# A minibinder against the copper chaperone PCu(A)C

The surface this binder covered was a stretch of strands on PCu(A)C, a copper chaperone from Alphaproteobacteria, together with the loops around them. It mixed methionines and prolines with charged and polar side chains.

The target sequence: MFRRLSLAIFMLTAGLASASCGSPSGELLVENAWARETPEGAPNGAIYLTIRNNTGSDDQLISAASSLARHVGLHTSGEEDGMMRMRPIDSVAIASGSTAQLKPAGDHIMLMGLEKRLEAGTRIPLTLQFEIAGEKTIDVRVIGMTDSPD

The starting binder, a helical protein of 82 residues: DPREALREALFDFYYTFIYALPDSRFSERIRKKVYALAYGASTSDLAEQMLEVLDELLEEDDEPRAAIQWYRKFILAYIRQQ

Backbone model:
């Protein structure tokens, strides 16, 4: 009888430590937003980031905006006919309880018609529109050609 | 893994720069070389081969000089890290 009580006490202690580290917060989080520097006169920039959906609902990133570019679009990349292809997409889906990564060779945010080069060591604001979570404004770190995004 | 970091940088390079190049024999060759390096992981000298193509194009056609020089700096940085 007492061995079952000892297991219950041990489970409560372990459960608190484990659960608090991994429990969903109930919000959608945008993390580790970065872009690589561009040369002078570059027409485009690419932004990468991670979206963690800790909400109870599926969501979608449907648009983005920045004053640094004439247009901001969502894009994906893949292989077609032995060549890398990039194409616009309408949204990035983030299922409830999941994480979406926008990264090189995958989904990404394109700044098209840059007004100024992206300069290493600066931060640029980016406004994201989610279907359910609504508007979020984040800062994007511009990193150098030899820097790691991590 | 340095090879993974190079491949990631080449995809970013493609999106920010190469994607926007006008269609031409020059941009076609660059797209093919970037694809082979990014997907094939073929040889360690592919970056040097791209540098040689860029240098030949600089001699033959000066028009996209700034773009070629920017690309060369990236390739030289990769070679130096090996």
């Amino acid at each position: 009888m007492f061995r079952r009580l000892s297991l219950a006490i041990f489970m409560l202690t372990a459960g608190l430590a484990s659960a608090s580290c991994g429990s969903p917060s109930g919000e959608l989080l945008v993390e580790n937003a970065w872009a690589r520097e561009t040369p002078e006169g570059a027409p485009n920039g690419a932004i990468y980031l991670t979206i963690r959906n800790n909400t109870g609902s599926d969501d979608q990133l449907i648009s983005a905006a920045s004053s640094l570019a004439r247009h901001v679009g969502l894009h994906t990349s893949g292989e077609e006919d032995g060549m890398m292809r990039m194409r616009p997409i309408d949204s990035v889906a983030i299922a409830s309880g999941s994480t979406a990564q926008l990264k090189p060779a995958g989904d990404h945010i394109m700044l098209m018609g840059l007004e100024k080069r992206l300069e290493a060591g600066t931060r640029i604001p980016l406004t994201l529109q989610f279907e359910i979570a609504g508007e979020k404004t984040i800062d994007v770190r511009v990193i150098g050609m030899t820097d790691s995004p991590d | 893994d340095p090879r993974e970091a190079l491949r990631e940088a080449l995809f970013d390079f493609y999106y920010t720069f190469i994607y926007a190049l006008p269609d031409s024999r020059f941009s076609e060759r660059i797209r093919k070389k970037v694809y082979a390096l990014a997907y094939g992981a073929s040889t360690s000298d592919l970056a040097e081969q791209m540098l040689e193509v860029l240098d030949e194009l600089l001699e033959e056609d000066d028009e996209p000089r700034a773009a070629i020089q920017w690309y060369r700096k990236f390739i030289l940085a990769y070679i130096r890290q090996q």

Every structure and outcome here was computed, so treat each as a plausible prediction that no experiment has checked. Each variant was made from the running best and compared with it, and every swap was in the binder.

## p.Phe11His, p.Thr16Ile and p.Ala20His

We began in helix 1. Phe11 lay against the target's Met84, Pro104 and Ala105, while Thr16 and Ala20 grazed its loop around Pro43. The predicted affinity class for this trio was compromised. The variant had no dependable placement. A polar histidine may suit Phe11's greasy patch poorly, but the three swaps came together.

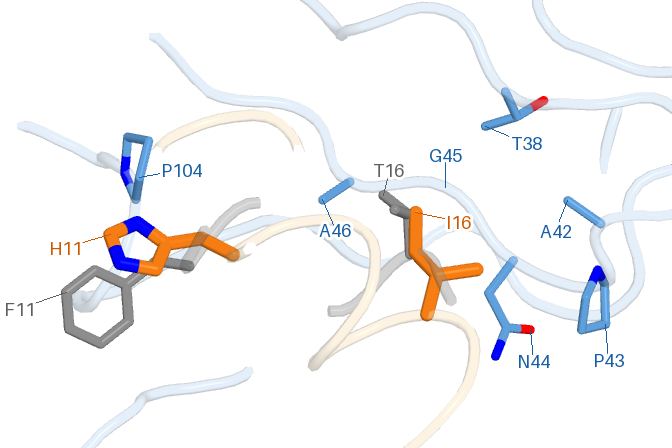
Swaps p.Thr16Ile and p.Phe11His near target Thr38, Pro43 and Pro104, with old side chains gray, new ones orange and target residues blue. In every panel, a dashed line is a polar contact in that particular model; only those that persist from model to model count as bonds in the text.

## p.Asp12Lys

Asp12, in helix 1, formed a salt bridge with target Arg36 and a hydrogen bond with target Tyr48. In summary, p.Asp12Lys was a predicted setback. Its binding arrangement was uncertain, plausibly because a long, positive side chain now faced an arginine.

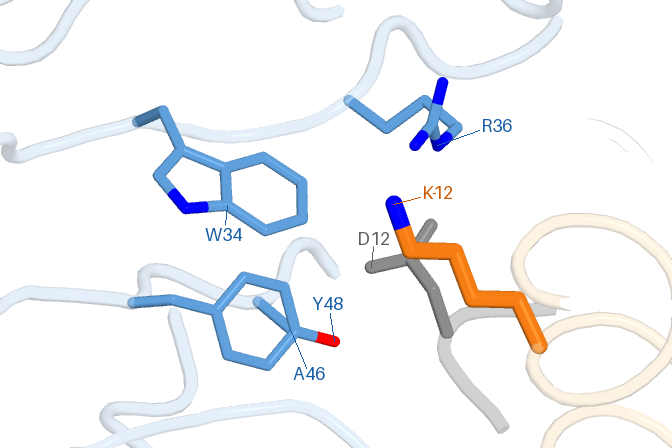
Swap p.Asp12Lys, laid onto the earlier design's pose, near target Trp34, Arg36 and Tyr48.

## p.Thr16Ile

On its own, this swap replaced a threonine that skimmed target Thr38, Pro43, Asn44 and Gly45. The change left predicted affinity about the same, and it was not kept. Isoleucine rested against target Thr38 and Ala42. Binder Tyr39 gained a hydrogen bond to the backbone of target Ala105, while binder Tyr15 left target Ala46, so gains and losses may have cancelled.

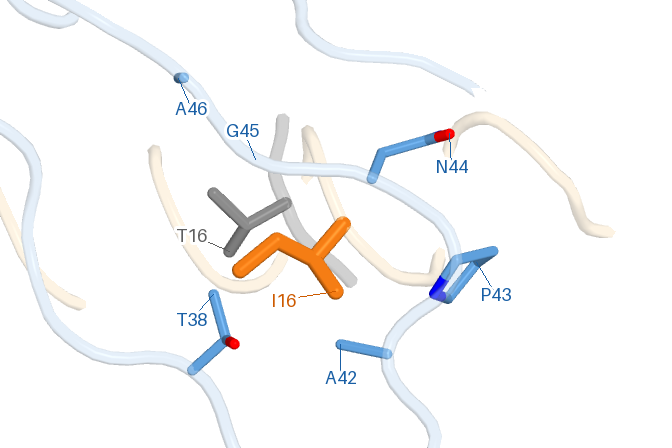
Swap p.Thr16Ile beside target Thr38, Ala42, Pro43 and Asn44.

## p.Asp12Leu

Here leucine replaced the aspartate that engaged target Arg36 and Tyr48. With p.Asp12Leu installed, the design was expected to be an inferior binder. No clear pose emerged. A bulkier, oily side chain probably sat badly among these polar neighbours.

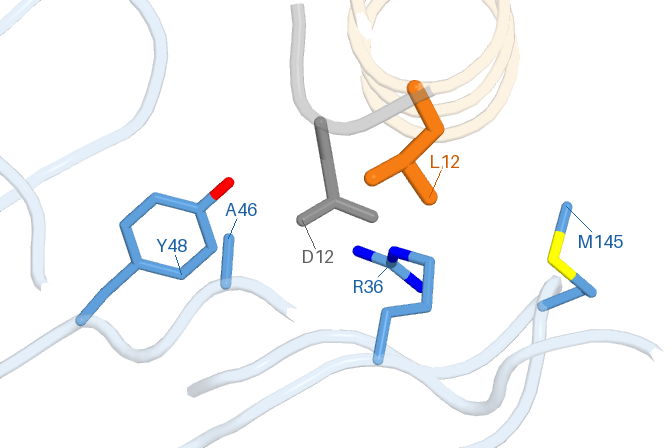
Swap p.Asp12Leu, laid onto the earlier design's pose, near target Arg36, Ala46 and Tyr48.

## p.Asp12Ile, p.Tyr19Ile and p.Trp70Glu

Alongside Asp12, this variant changed Tyr19, which touched target Met86, and Trp70 in helix 4, which covered target Thr38, Pro39 and Met145. Predicted affinity was compromised, and the complex could not be modelled reliably. Isoleucine may have repeated leucine's problem, and glutamate put charge on a largely nonpolar patch, though neither was isolated.

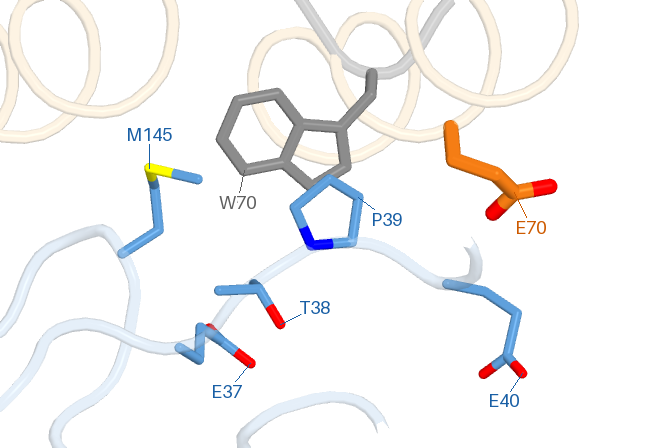
Swap p.Trp70Glu near target Glu37, Thr38, Pro39 and Met145.

## p.Ala5Leu

Ala5, early in helix 1, had no lasting contact with the target. The computed verdict on p.Ala5Leu was an improvement, and it became the running best. Leucine brushed target Arg36, Thr146, Asp147 and Ser148. Its extra reach may have extended the interface, although such light contacts explain the gain only partly.

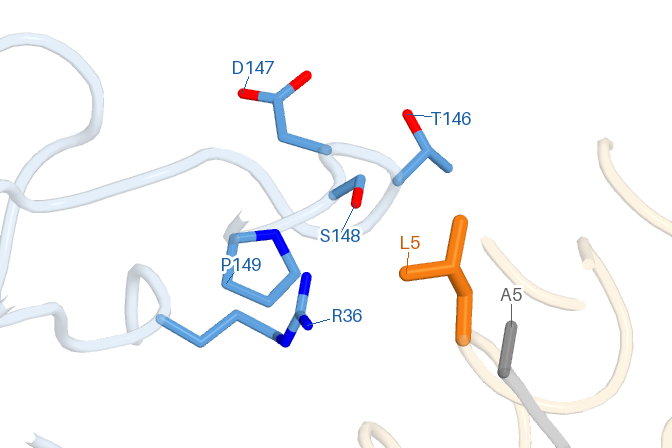
Swap p.Ala5Leu near target Arg36, Thr146, Asp147 and Ser148.

## p.Leu5Pro and p.Asp12Leu

Leu5 had those light contacts, and Asp12 now hydrogen-bonded to target Tyr48. Together the swaps sharply decreased predicted affinity, leaving no trustworthy pose. Leucine at 12 had already fared poorly alone, and proline, which lacks a backbone amide hydrogen, may also have disturbed the helix.

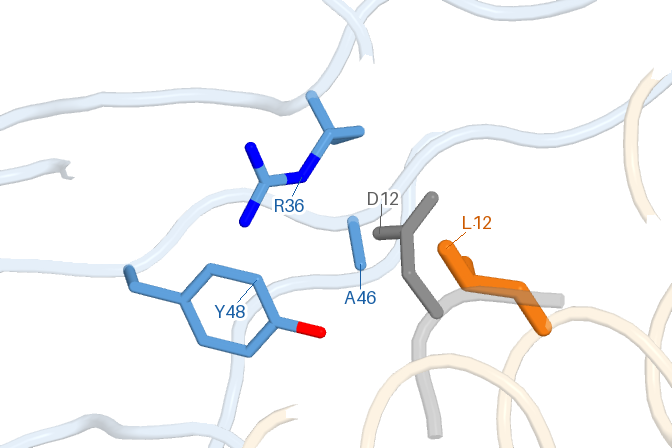
Swap p.Asp12Leu near target Arg36, Ala46 and Tyr48.

## p.Phe17Ala and p.Tyr19Lys

In helix 1, Phe17 grazed target Pro43 and Tyr19 leaned on target Met86. With both swaps installed, the model expected an inferior binder and could not settle its position. Lysine may have been unwelcome beside methionine, or losing phenylalanine may have loosened the binder's own fold.

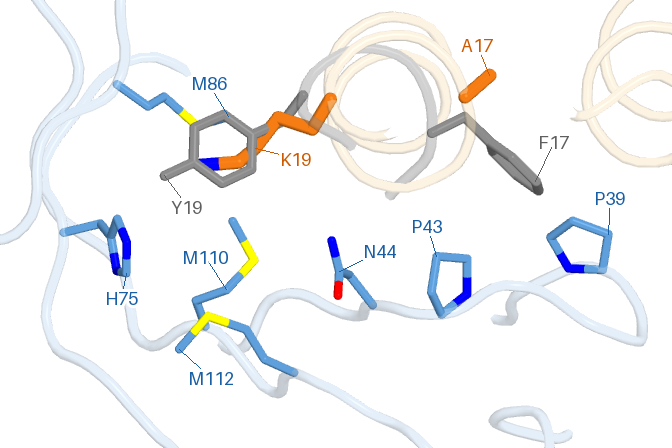
Swaps p.Tyr19Lys and p.Phe17Ala near target Pro43, His75, Met86 and Met110.

## p.Tyr15Ala and p.Ala67Gln

Tyr15, in helix 1, lay among target Ala46, Tyr48, Met86, His108 and Met110, with hydrogen bonds to Ser77 and the Ala105 backbone. Ala67, in helix 4, touched target Pro39. The predicted affinity class for this pair was improved, making it the running best.

Ala15 retained contact with both methionines and a backbone hydrogen bond to target Asn44. Gln67 stayed on Pro39 and added hydrogen bonds to the backbone of target Glu40 and Gly41. Binder Phe11 reached target Met86, and binder Tyr19 hydrogen-bonded to target His75. Perhaps alanine let the helix settle while glutamine secured the loop, but the credit could not be divided.

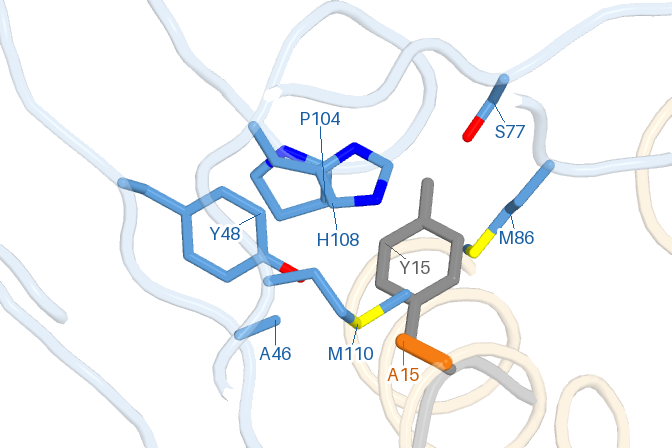
Swap p.Tyr15Ala among target Tyr48, Ser77, Met86, His108 and Met110.

## p.Tyr19Met and p.Arg31Phe

Tyr19 now met target His75, Met86 and Met110. Arg31, in helix 2, lay on target Met83, close to the like charge of target Arg85. In summary, the pair was a large predicted setback, without a credible docking arrangement. Removing a possible repulsion evidently was not enough, and the responsible swap remained unclear.

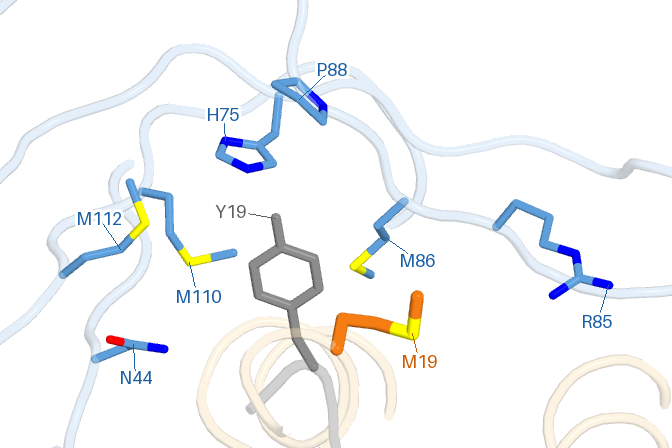
Swap p.Tyr19Met near target His75, Met86 and Met110.

## p.Ile18Leu

Ile18, in helix 1, made no sustained target contact. This change did not appreciably alter predicted affinity, and the running best stood. Leucine also stayed clear of the target, which probably explains the tolerance, although binder Phe11 and Glu28 lost contact with target Met86 and Met83, respectively.

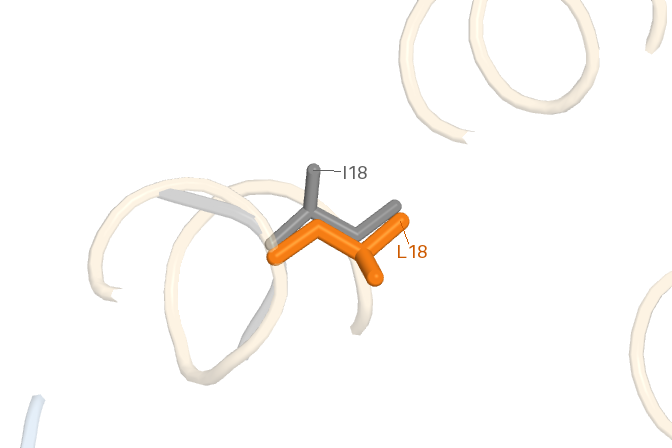
Swap p.Ile18Leu, with no target residue near enough to be drawn.

## p.Tyr14Ala and p.Tyr19Ala

Tyr14, in helix 1, covered target Met84 and Met86 and hydrogen-bonded to the Met84 backbone. Tyr19 held target His75, Met86 and Met110. With both alanines installed, the design was predicted to be a roughly equivalent binder, and it was not adopted.

Ala14 only skimmed its methionines, Ala19 kept Met86, and binder Glu8 lost its salt bridge to target Arg36. However, binder Ala15 reached target His108, and binder Thr16 met target Ala46 and Asn44. A small shift of the helix may have compensated for the missing rings.

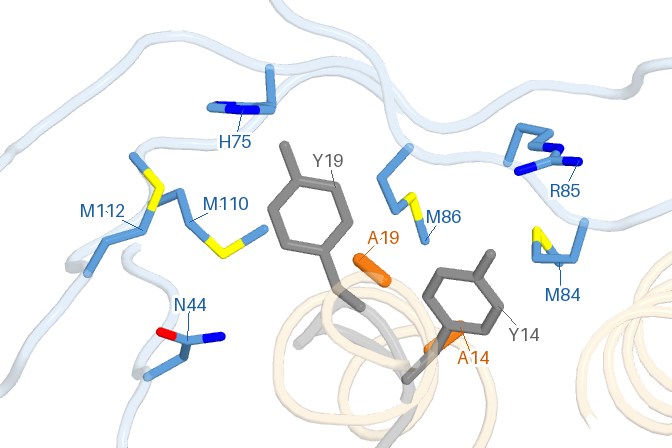
Swaps p.Tyr19Ala and p.Tyr14Ala near target His75, Met84, Met86 and Met110.

## p.Thr16Phe and p.Trp70Met

Thr16 sat against target Asn44 and Gly45, and Trp70 against target Glu37, Thr38, Pro39 and Met145. Predicted affinity was severely compromised, and no reliable pose remained. Phenylalanine may have crowded a loop that tolerated isoleucine, or flexible methionine may have been a poor substitute for a flat ring.

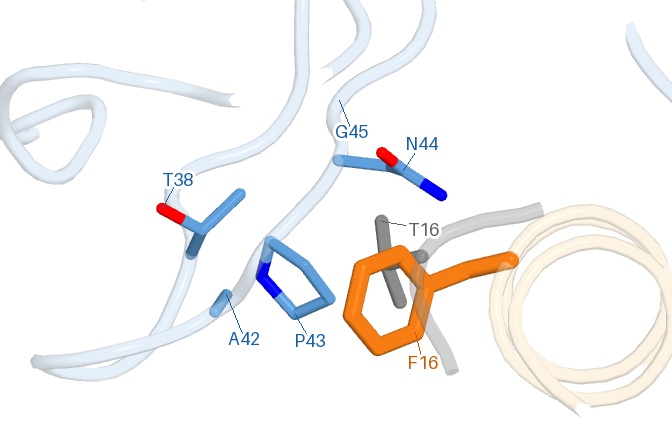
Swap p.Thr16Phe beside target Thr38, Pro43, Asn44 and Gly45.

## p.Glu8Phe and p.Tyr14Glu

Glu8, in helix 1, paired with target Arg36 and touched target Pro104, while Tyr14 lay over target Met84 and Met86. The computed result was a major setback, with the binder's placement unresolved. Both the salt bridge and the ring had been dispensable in the double alanine variant, so I would suspect what was added: bulk at 8, or charge beside the methionines.

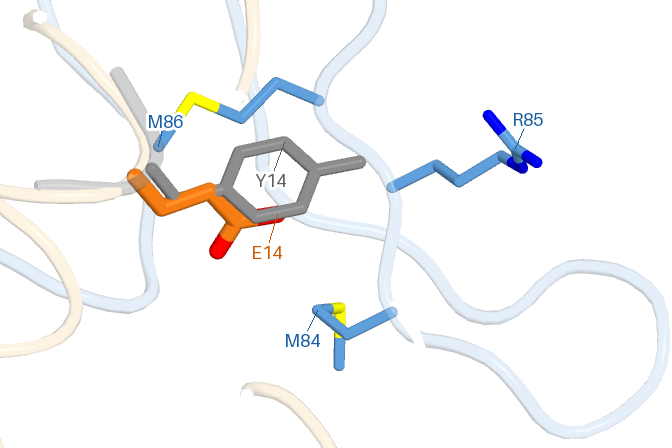
Swap p.Tyr14Glu near target Met84, Arg85 and Met86.

## p.Tyr71Arg

Tyr71, in helix 4, rested on target Pro39 and Met145. This change decreased predicted affinity. Arginine kept Pro39 but lost Met145, and binder Phe11 and Ala15 shed contacts too. An aromatic ring probably spanned these nonpolar partners better than a flexible, charged chain.

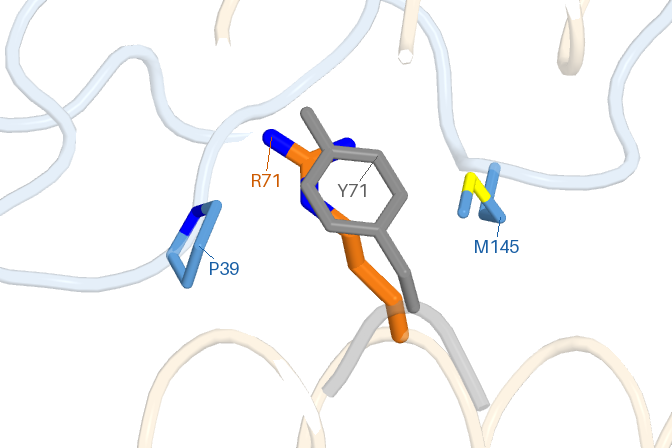
Swap p.Tyr71Arg beside target Pro39 and Met145.

## p.Ala15Trp, p.Asp23Gln and p.Trp70Tyr

Ala15 nestled against target Met86 and Met110, the binder's loop residue Asp23 grazed target Arg85, and Trp70 covered the target's Pro39 and Met145 patch. With these swaps installed, the model expected a far inferior binder and found no convincing pose. Tryptophan may have overfilled position 15, though the other swaps could have contributed.

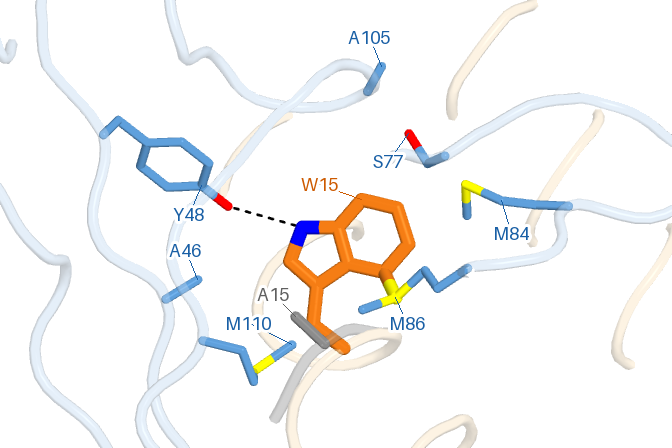
Swap p.Ala15Trp among target Ala46, Tyr48, Met86 and Met110.

## p.Phe74Ala

Phe74, in helix 4, pressed against target Met145 and Thr146. The predicted affinity class for p.Phe74Ala was compromised. Alanine retained only Met145. Binder Leu5 gained target Ser148, but binder Phe11 and Ala15 lost contacts, suggesting that the ring helped seat the whole binder.

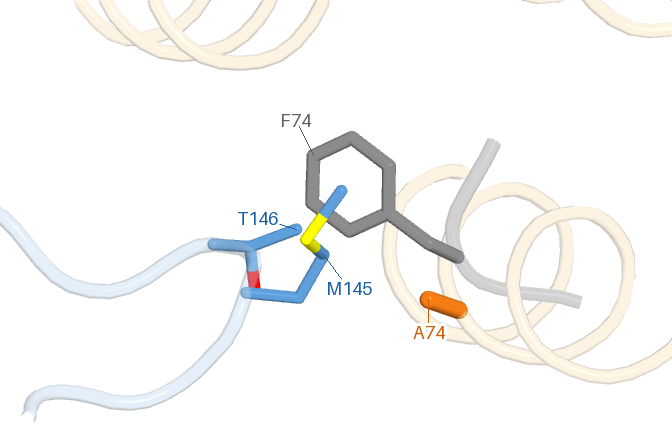
Swap p.Phe74Ala beside target Met145 and Thr146.

## p.Gln67Ser and p.Tyr71Ala

Gln67 hydrogen-bonded to the backbone of target Glu40 and Gly41, and Tyr71 spanned target Pro39 and Met145. In summary, this pair was a predicted setback. Serine merely brushed target Gly41 and Ala42, and alanine had no lasting partner. Both were probably too short, and new contacts from binder Phe74 and Gln81 apparently did not compensate.

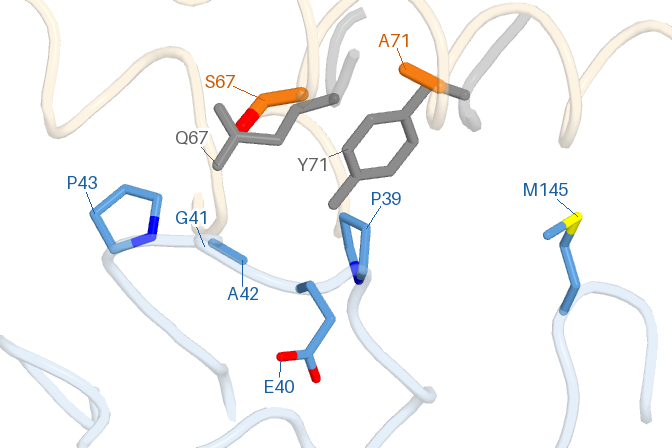
Swaps p.Gln67Ser and p.Tyr71Ala near target Pro39, Glu40, Gly41 and Met145.

## p.Asp12Ser, p.Lys32Arg and p.Trp70Phe

By now Asp12 simply rested against target Arg36. Lys32, in helix 2, touched target Met83, and Trp70 lay on target Glu37, Thr38, Pro39 and Met145. Together these swaps greatly increased predicted affinity, giving a new running best.

Ser12 lightly touched target Arg36 and Glu37, Arg32 kept Met83, and Phe70 kept all of tryptophan's partners except Thr38. Binder Thr16 moved onto target Thr38 and Ala42, and binder Arg31 met target Arg85. Smaller side chains at 12 and 70 may have allowed a closer fit, but the contacts did not explain so large a gain, and no swap was isolated.

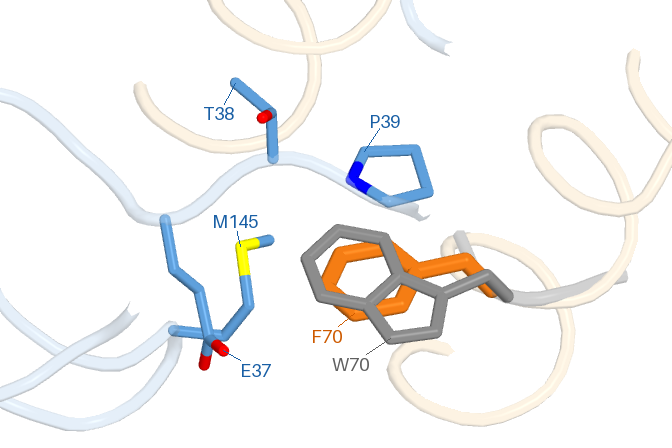
Swap p.Trp70Phe near target Glu37, Thr38, Pro39 and Met145.

## What this target wants from a binder

That variant was the overall best. It carried p.Ala5Leu, p.Asp12Ser, p.Tyr15Ala, p.Lys32Arg, p.Ala67Gln and p.Trp70Phe, and was predicted to bind far better than the start, with a confidently modelled interface.

Its sequence: DPRELLREALFSFYATFIYALPDSRFSERIRRKVYALAYGASTSDLAEQMLEVLDELLEEDDEPRAQIQFYRKFILAYIRQQ

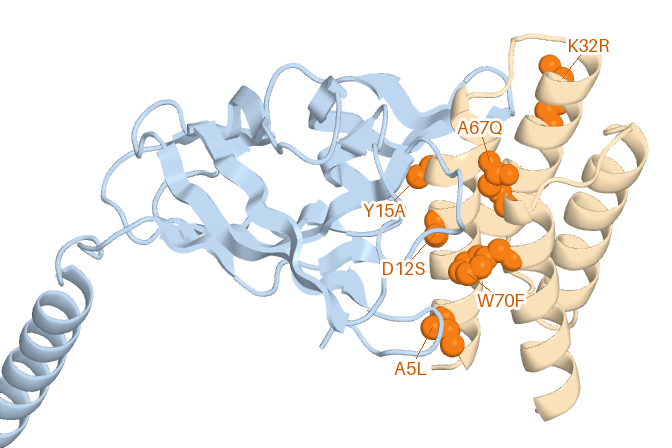
The whole final complex, with the target pale blue, the binder pale orange and side chains that differ from the start as orange spheres.

The predictions favored nonpolar cover for the target's methionines and prolines. In helix 1, binder Phe11, Tyr14, Ala15 and Tyr19 covered target Met84, Met86, Pro104 and Met110, although the two tyrosines could be trimmed to alanine together at little predicted cost. In helix 2, Glu28, Arg31, Arg32 and Tyr35 gathered around target Met83. In helix 4, Phe70, Tyr71 and Phe74 covered target Pro39, Met145 and Thr146, and single swaps supported keeping the rings at 71 and 74.

Around these patches, the predictions favored leucine at binder position 5 and, as parts of combinations, small residues at 12 and 15 and a glutamine at 67 long enough to reach the target's loop backbone. Binder Glu8 and Asp23 supplied salt bridges to target Arg36 and Arg85.

They argued against lysine or leucine at 12, arginine at 71 and alanine at 74. More tentatively, since these came with other swaps, they disfavored proline at 5, large rings at 8 and 16, tryptophan at 15, and new charges against the methionines at 14, 19 and 70.